The binder covers a surface of the DUF2867 domain-containing protein from an unclassified Mesorhizobium that combines an exposed β-strand, neighbouring helices and short stretches of loop. It is a 63-residue minibinder, and its first strand pairs with the target's strand while its helices lie against the helical part of the site. All structures and outcomes here are computed from models of the interface, not measured.

Target sequence: MTSITLTFPDPEGALAGAQFADRYALTTEGLALTAMGAAERVLARTPRWVGRLTQLRNLAVGPLGLKTGADPGAPPESRIGIFPLISQAQGKVVLGLDDWHLDFRVLVEVADLGAGRQEVAASTIVKTHNLFGRAYLAIIKPFHRMIVPAMLAQVLAK

Starting binder: QVTITATEYDLDEDGELRERIVTFDDEEIELFNDPDFRDSDPFKPGSPASRYFRLRLKRFARQ

Modelled complex:
Amino acid sequence: MTSITLTFPDPEGALAGAQFADRYALTTEGLALTAMGAAERVLARTPRWVGRLTQLRNLAVGPLGLKTGADPGAPPESRIGIFPLISQAQGKVVLGLDDWHLDFRVLVEVADLGAGRQEVAASTIVKTHNLFGRAYLAIIKPFHRMIVPAMLAQVLAK
Amino acid sequence: QVTITATEYDLDEDGELRERIVTFDDEEIELFNDPDFRDSDPFKPGSPASRYFRLRLKRFARQ
Repeated sequence: MTSITLTFPDPEGALAGAQFADRYALTTEGLALTAMGAAERVLARTPRWVGRLTQLRNLAVGPLGLKTGADPGAPPESRIGIFPLISQAQGKVVLGLDDWHLDFRVLVEVADLGAGRQEVAASTIVKTHNLFGRAYLAIIKPFHRMIVPAMLAQVLAK
Repeated sequence: QVTITATEYDLDEDGELRERIVTFDDEEIELFNDPDFRDSDPFKPGSPASRYFRLRLKRFARQ
């Protein structure tokens, strides 16, 4: 049986000096998704309980001035869910934020596999700027590893 | 059953690419399709979100 594995993104190409990158990928049938459509399924349908976890994080680190996502006043076309849109191209959408403790990028990619099949991938790339950013990343990694596969699986749920 | 291929690179660990498979069983798929899943409270015992986290933690312990 041949396993289809997406090519791992070049972390230096997306964020020079990145310390962490991952990619989660699945195969769809019969959906004919664009990269923007896939990004909306993955990112704009963020569960409310993810927002509650974010609120707890904001209470703990709010006095430090960390960003909570896209500017609430930003136009809807400039973001997907809470994530600012940086660029879009055929088969690829890039979102992200730069902050004093870390910068991150989220990539949503769709590749045509033929015969009505597509590969959909969500990648996260992080560059930390200081010891606090490294500690922050270490704390959120276990939650990230549990949340992202569930978000990616939402591509199939609707 | 839903299968997701995961690849990770982390300089704070070993800086090598690690691959793993994430599989969602029927119980997890039922949680994703539960209309209350998105709005459930992960801190409320028995809620769909709390059950999801419990299932994922059990899978971590087996690895």

Substitutions are always in the binder, and each round is compared with the incumbent, the best design so far.

Round 1 makes E8T+L11E+D41M. On the first strand, E8 lies against target F20 and the like-charged D22 and forms a salt bridge with R145, while L11 pairs with target Q19. Loop residue D41 forms a salt bridge with target R52. Predicted affinity is about unchanged, and the incumbent stays. T8 and M41 give up their salt bridges, E11 keeps the backbone pairing, and M41 rests on target W49 and R52. Gains and losses may cancel.

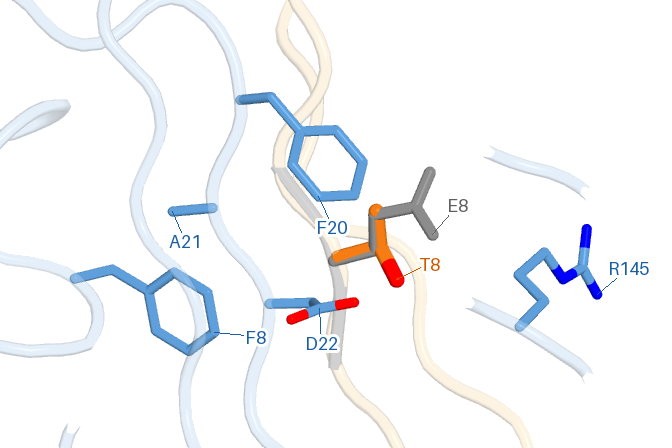
E8T near target F20, D22 and R145, with the old side chain in gray, the new in orange and target residues in blue. Throughout, dashed lines are the polar contacts of just the one model drawn; the description keeps to bonds found in a majority of the models.

Round 2 tries D10E+R38M. D10 touches target F20 and pairs with K141. R38, in the second helix, contacts target P47 and makes backbone hydrogen bonds with R48 and W49. The pair is predicted to be deleterious. E10 keeps the salt bridge, but M38 loses the backbone bond to W49, one possible source of the cost.

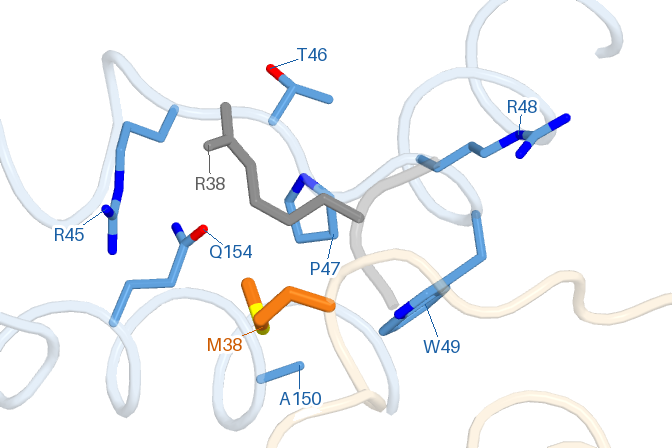
R38M with target P47, R48, W49 and Q154.

Round 3 is D10Y+F37E+F53M. Besides the salt bridge at D10, this involves F37, which lies on target W49, and third-helix F53, which touches target W49 and M146. Predicted affinity falls. The binder shifts, Y10 finds no stable partner, E37 only grazes W49, and M53 keeps just M146. Uncovering the tryptophan's ring probably contributes.

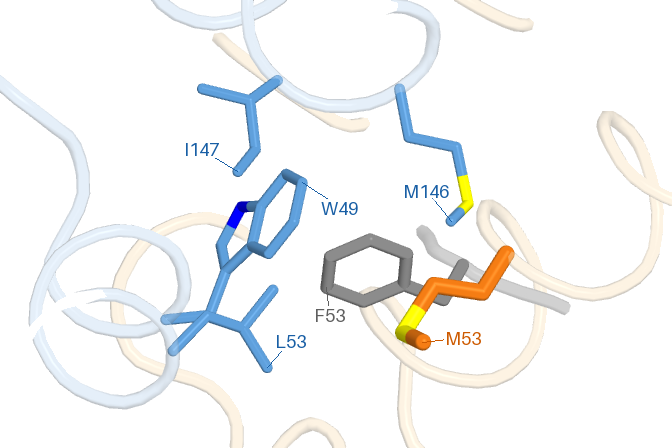
F53M with target W49, L53 and M146.

Round 4 makes F53R alone, replacing the ring that contacts target W49 and M146. The substitution is predicted to be deleterious. Arginine still reaches M146 but leaves W49, and its charge is probably a poor match for this nonpolar patch.

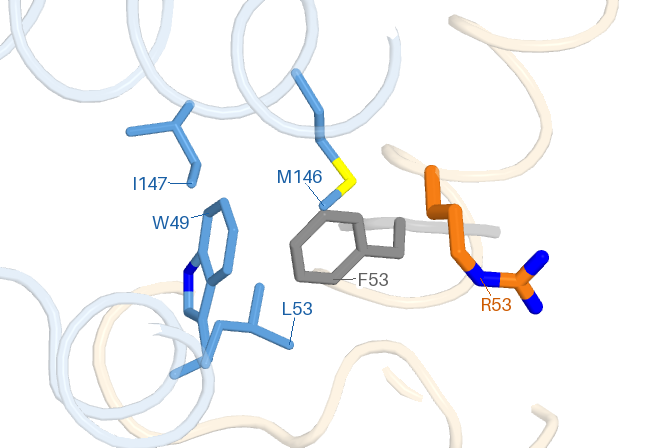
F53R among target W49, L53, M146 and I147.

Round 5 combines T5M+V22M+D41Q. T5 pairs through its backbone with target A25, V22 on the second strand touches target P149, and D41 pairs with target R52. Predicted affinity drops. The methionines keep the old contacts and M22 adds target Y24, whereas Q41 hardly reaches R52. That weakened contact is a plausible cause, though it is not isolated.

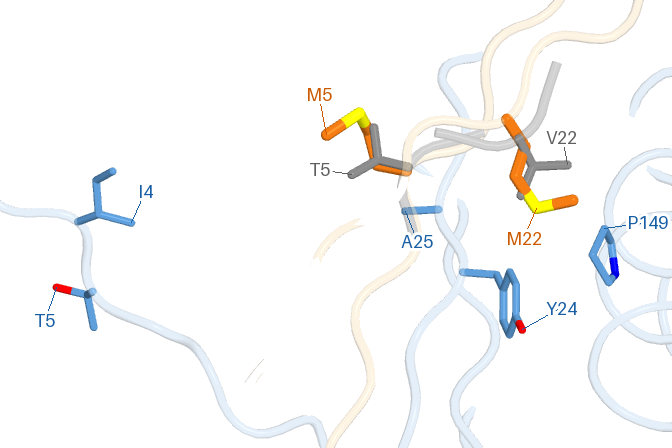
T5M and V22M near target Y24, A25 and P149.

Round 6 tests E8M, replacing the glutamate that sits between the target's acidic D22 and basic R145. Predicted affinity rises sharply, and this design becomes the incumbent. M8 lies along R145, and the binder resettles so that I4 reaches target A153 and Y9 reaches target P9 and A21, while L11 leaves Q19. Nonpolar packing without a charge near D22 seems worth more than the salt bridge. Threonine brought no net gain in round 1, so losing the charge may not be enough.

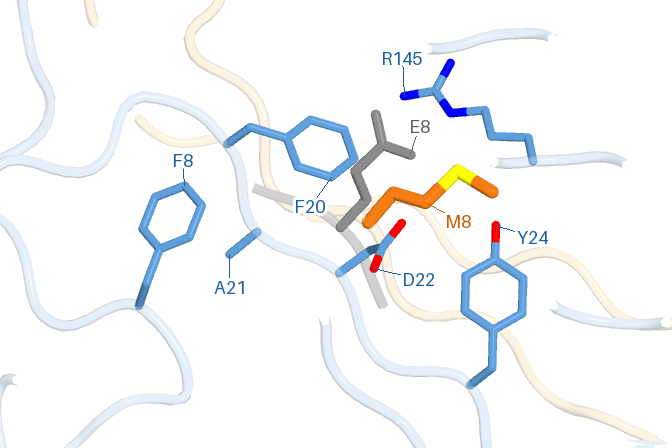
E8M with target F20, D22, Y24 and R145.

Round 7 makes R38Q. In the incumbent, R38 has its contacts with target P47, R48 and W49 plus a hydrogen bond to Q154. The change is predicted to be neutral and is not kept. Glutamine loses Q154 but preserves the rest, suggesting that the backbone bonds matter more than the charge.

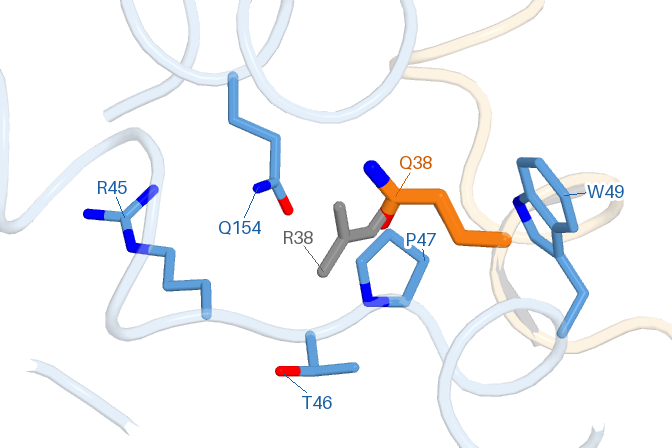
R38Q with target P47, W49 and Q154.

Round 8 is F32K+F37V+P42F. F32, in the first helix, covers target P149, A150 and A153. F37 touches target W49, and loop residue P42 meets target W49, R52 and L53. Predicted affinity falls steeply. The model no longer places the binder reliably, so no new contacts can be assigned. Removing two aromatic rings and a loop-stiffening proline together probably disrupts both packing and shape.

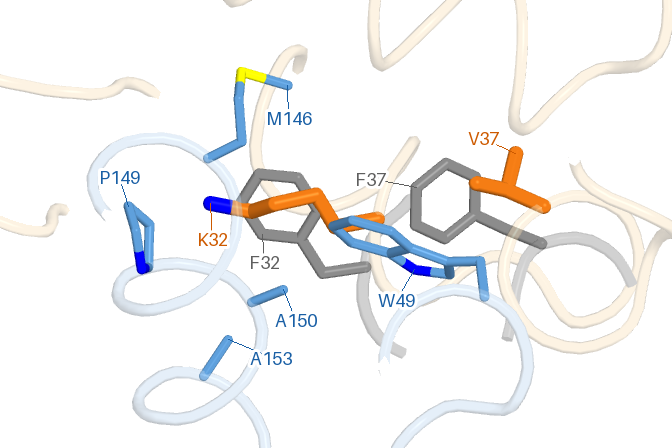
F32K and F37V with target W49, P149, A150 and A153.

Round 9 tries L11W, at a leucine that now touches target I4. Predicted affinity holds level, and the incumbent stays. Tryptophan contacts target F8 instead, apparently trading one peripheral nonpolar contact for another.

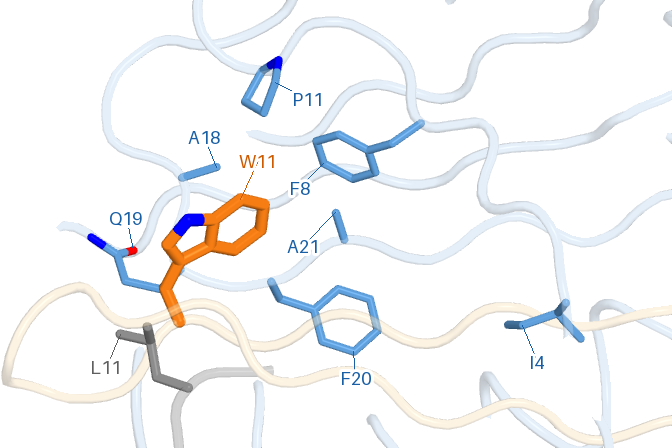
L11W near target I4, F8 and Q19.

Round 10 makes F53L+F60Y in the third helix. F53 now lies against target L53, F143 and M146, and F60 against target R145 and M146. The pair is predicted to be beneficial and is carried forward. The new leucine keeps target L53 and M146, Y60 moves onto target P142, and binder Y52 gains target W49. A smaller side chain at 53 may let the helix seat better, but this round cannot divide the credit.

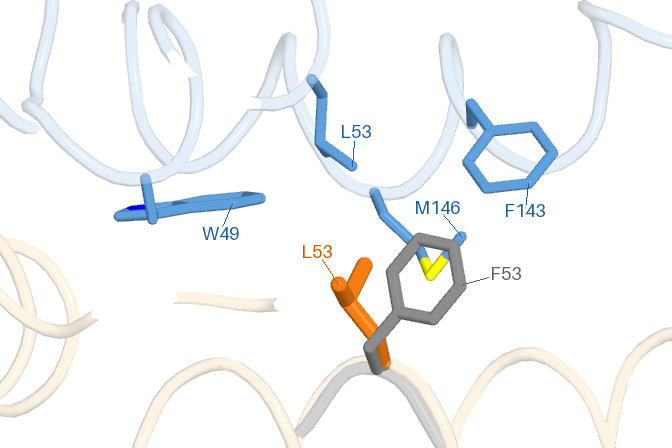
F53L with target W49, L53, F143 and M146.

Round 11 combines M8E+E19R+L53F. M8 rests on target Y24 and R145, E19 has no stable target partner, and binder L53 touches target L53 and M146. The set is predicted to be strongly deleterious. E8 regains its salt bridge but sits beside target D22 again, F53 keeps only M146, and R19 stays free. The two reversions are the likelier causes.

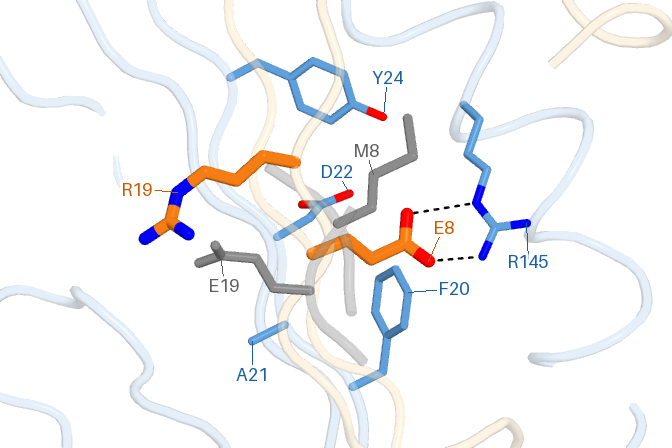
M8E and E19R, with target F20, D22, Y24 and R145.

Round 12 tests M8E alone, replacing the methionine on target Y24 and R145. Predicted affinity falls. Glutamate pairs with R145 but leaves Y24 and contacts D22, while binder D10 switches from R145 to target K141. The new salt bridge apparently does not repay the lost nonpolar packing.

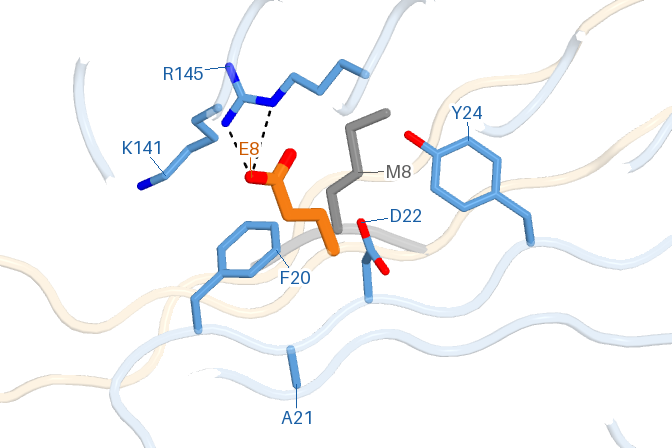
M8E with target D22, Y24, K141 and R145.

Round 13 is M8Q+D10F+Y52I. M8 touches target Y24 and R145, and D10 pairs with R145. Y52 lies on target W49 and M146 and hydrogen-bonds to the M146 backbone. There is a large fall in predicted affinity. Q8 only brushes the target, F10 and I52 make no lasting contact, and binder I4 loses target Y24, L152 and A153. The loosening is too widespread to pin on one substitution.

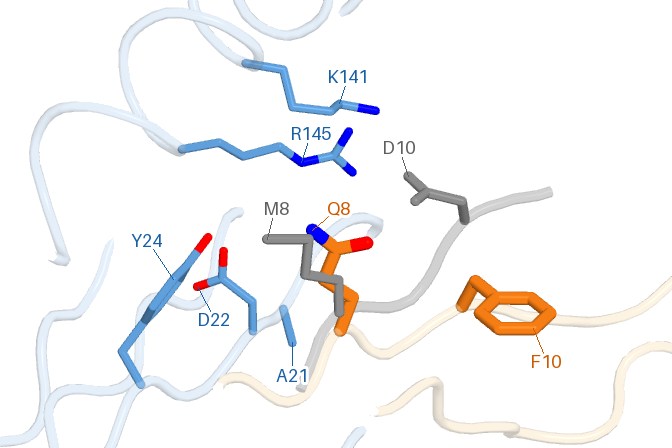
M8Q and D10F near target D22, Y24, K141 and R145.

Round 14 makes E19R+I29V+R38Q. E19 has no stable target partner, first-helix I29 grazes target A153 and L156, and R38 contacts target P47, R48, W49 and Q154. Predicted affinity rises, and all three enter the incumbent. R19 and V29 add no contacts, and Q38 again gives up Q154. Elsewhere, V2 gains target L26 and D10 gains target K141. R38Q alone was neutral earlier, and the substituted residues' own contacts do not explain the gain.

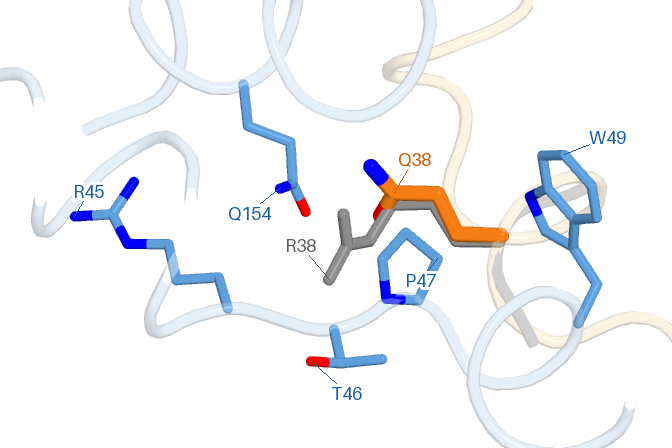
R38Q beside target R45, P47, W49 and Q154.

Round 15 tries F37W+Y60L, at the rings touching target W49 and P142 respectively. The pair is predicted to be deleterious. W37 moves to target R45, P47 and I147, and L60 loses steady contact. The strand pairing also slips, with T7 now opposite target A25 and Y9 opposite R23. The larger ring at 37 may displace the binder, though Y60L could contribute.

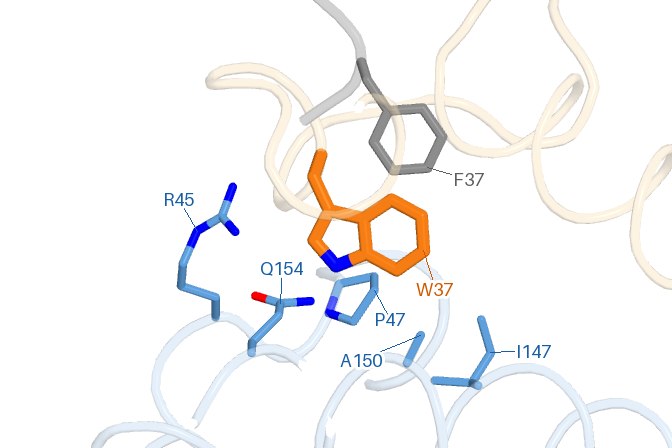
F37W with target R45, P47 and I147, the old binder laid onto the new pose.

Round 16 is M8E+Y52R. M8 contacts target Y24 and R145, and Y52 spans target W49 and M146. Predicted affinity declines. E8 hydrogen-bonds to Y24 and pairs with R145, while the new arginine touches M146 but loses W49 and the backbone hydrogen bond. Since M8E was already costly alone, the share due to Y52R is unclear.

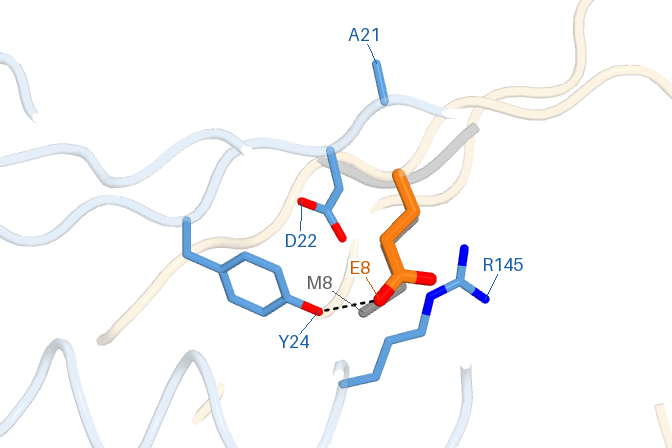
M8E with target A21, D22, Y24 and R145.

Round 17 makes D41W, replacing the aspartate paired with target R52. The substitution is predicted to be strongly deleterious. Tryptophan lies against R52 without the salt bridge, the binder shifts, and binder I4 loses target L152 and A153. Methionine was tolerated here in round 1, alongside other changes, so the ring's bulk probably matters as well as the lost charge.

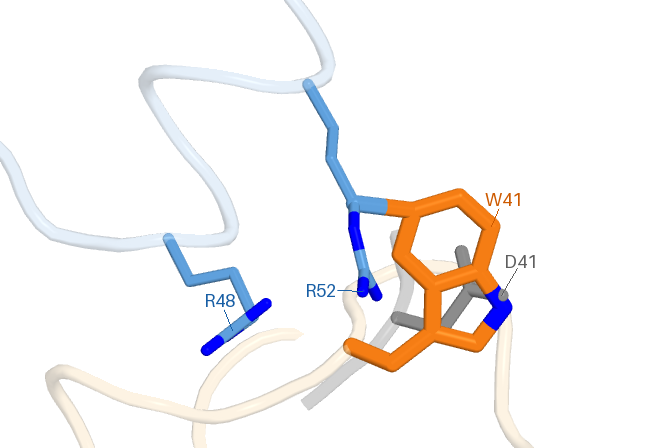
D41W with target R48 and R52.

Round 18 combines M8E+R56M. M8 lies on target Y24 and R145, and third-helix R56 on target M146. Predicted affinity falls a long way. E8 pairs with R145 and returns to target F20 and D22, and V2, I4 and Y9 all lose contacts. M56 still touches M146, so the contacts show no clear cost of its own.

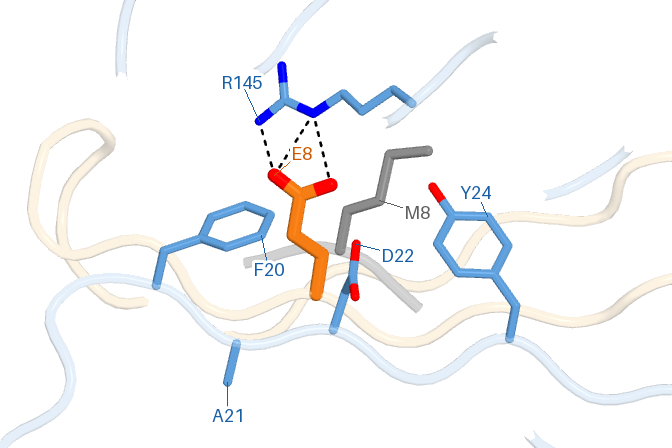
M8E with target F20, D22, Y24 and R145.

Round 19 tests L53F, at the binder leucine touching target L53 and M146. The reversion is predicted to be deleterious. Phenylalanine adds target F143, but Y60 moves off target P142 and onto R145. Leucine thus helps in its own right, probably because its size lets the rest of the helix sit well.

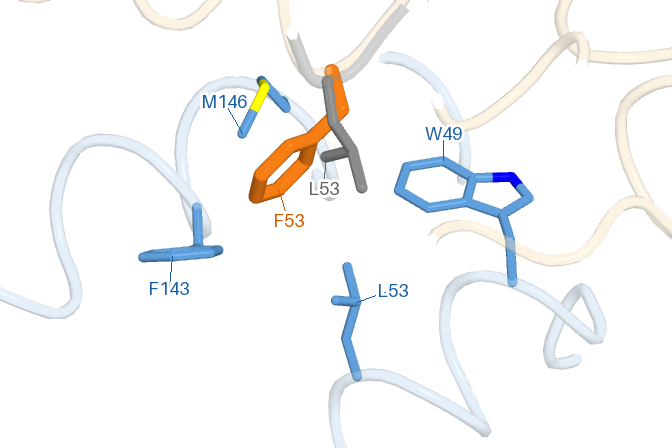
L53F among target W49, L53, F143 and M146.

The best design is the one from round 14, carrying E8M+E19R+I29V+R38Q+F53L+F60Y. Its predicted affinity is far above that of the start, and its interface is modelled with confidence.

Final binder: QVTITATMYDLDEDGELRRRIVTFDDEEVELFNDPDFQDSDPFKPGSPASRYLRLRLKRYARQ

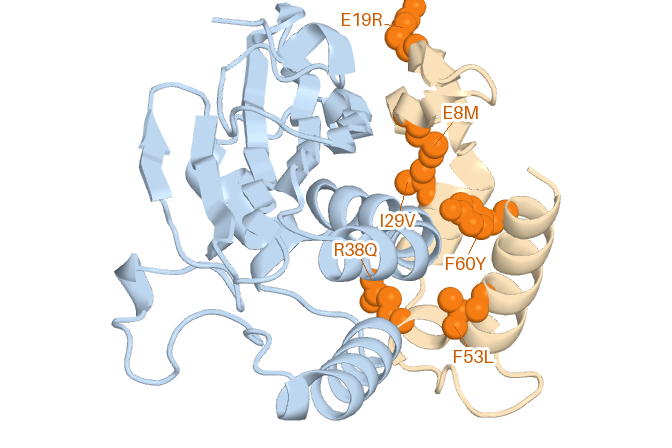
The final complex, with the target in pale blue, the binder in pale orange and side chains that differ from the start as orange spheres.

The predictions favor a binder that pairs its first strand with target R23 and A25 through positions 7 and 5, with I4 set among target Y24, L26, P149, L152 and A153. Position 8 does best with methionine against target Y24 and R145, and glutamate there is disfavored despite its salt bridge. Aspartates suit position 10, facing target K141 and R145, and position 41, facing target R52, where tryptophan should be avoided.

On the helical side, the models favor leucine at 53 over phenylalanine or arginine, against target L53 and M146. Position 38 accepts arginine or glutamine, both of which keep the backbone bonds to target R48 and W49. The best design also has F32 over target P149, A150 and A153, F37, P42 and Y52 around target W49, and Y60 on target P142. These were changed only in combination, so the case for each is less certain, but the predictions favor keeping this largely nonpolar cover and avoiding charged or bulkier replacements within it.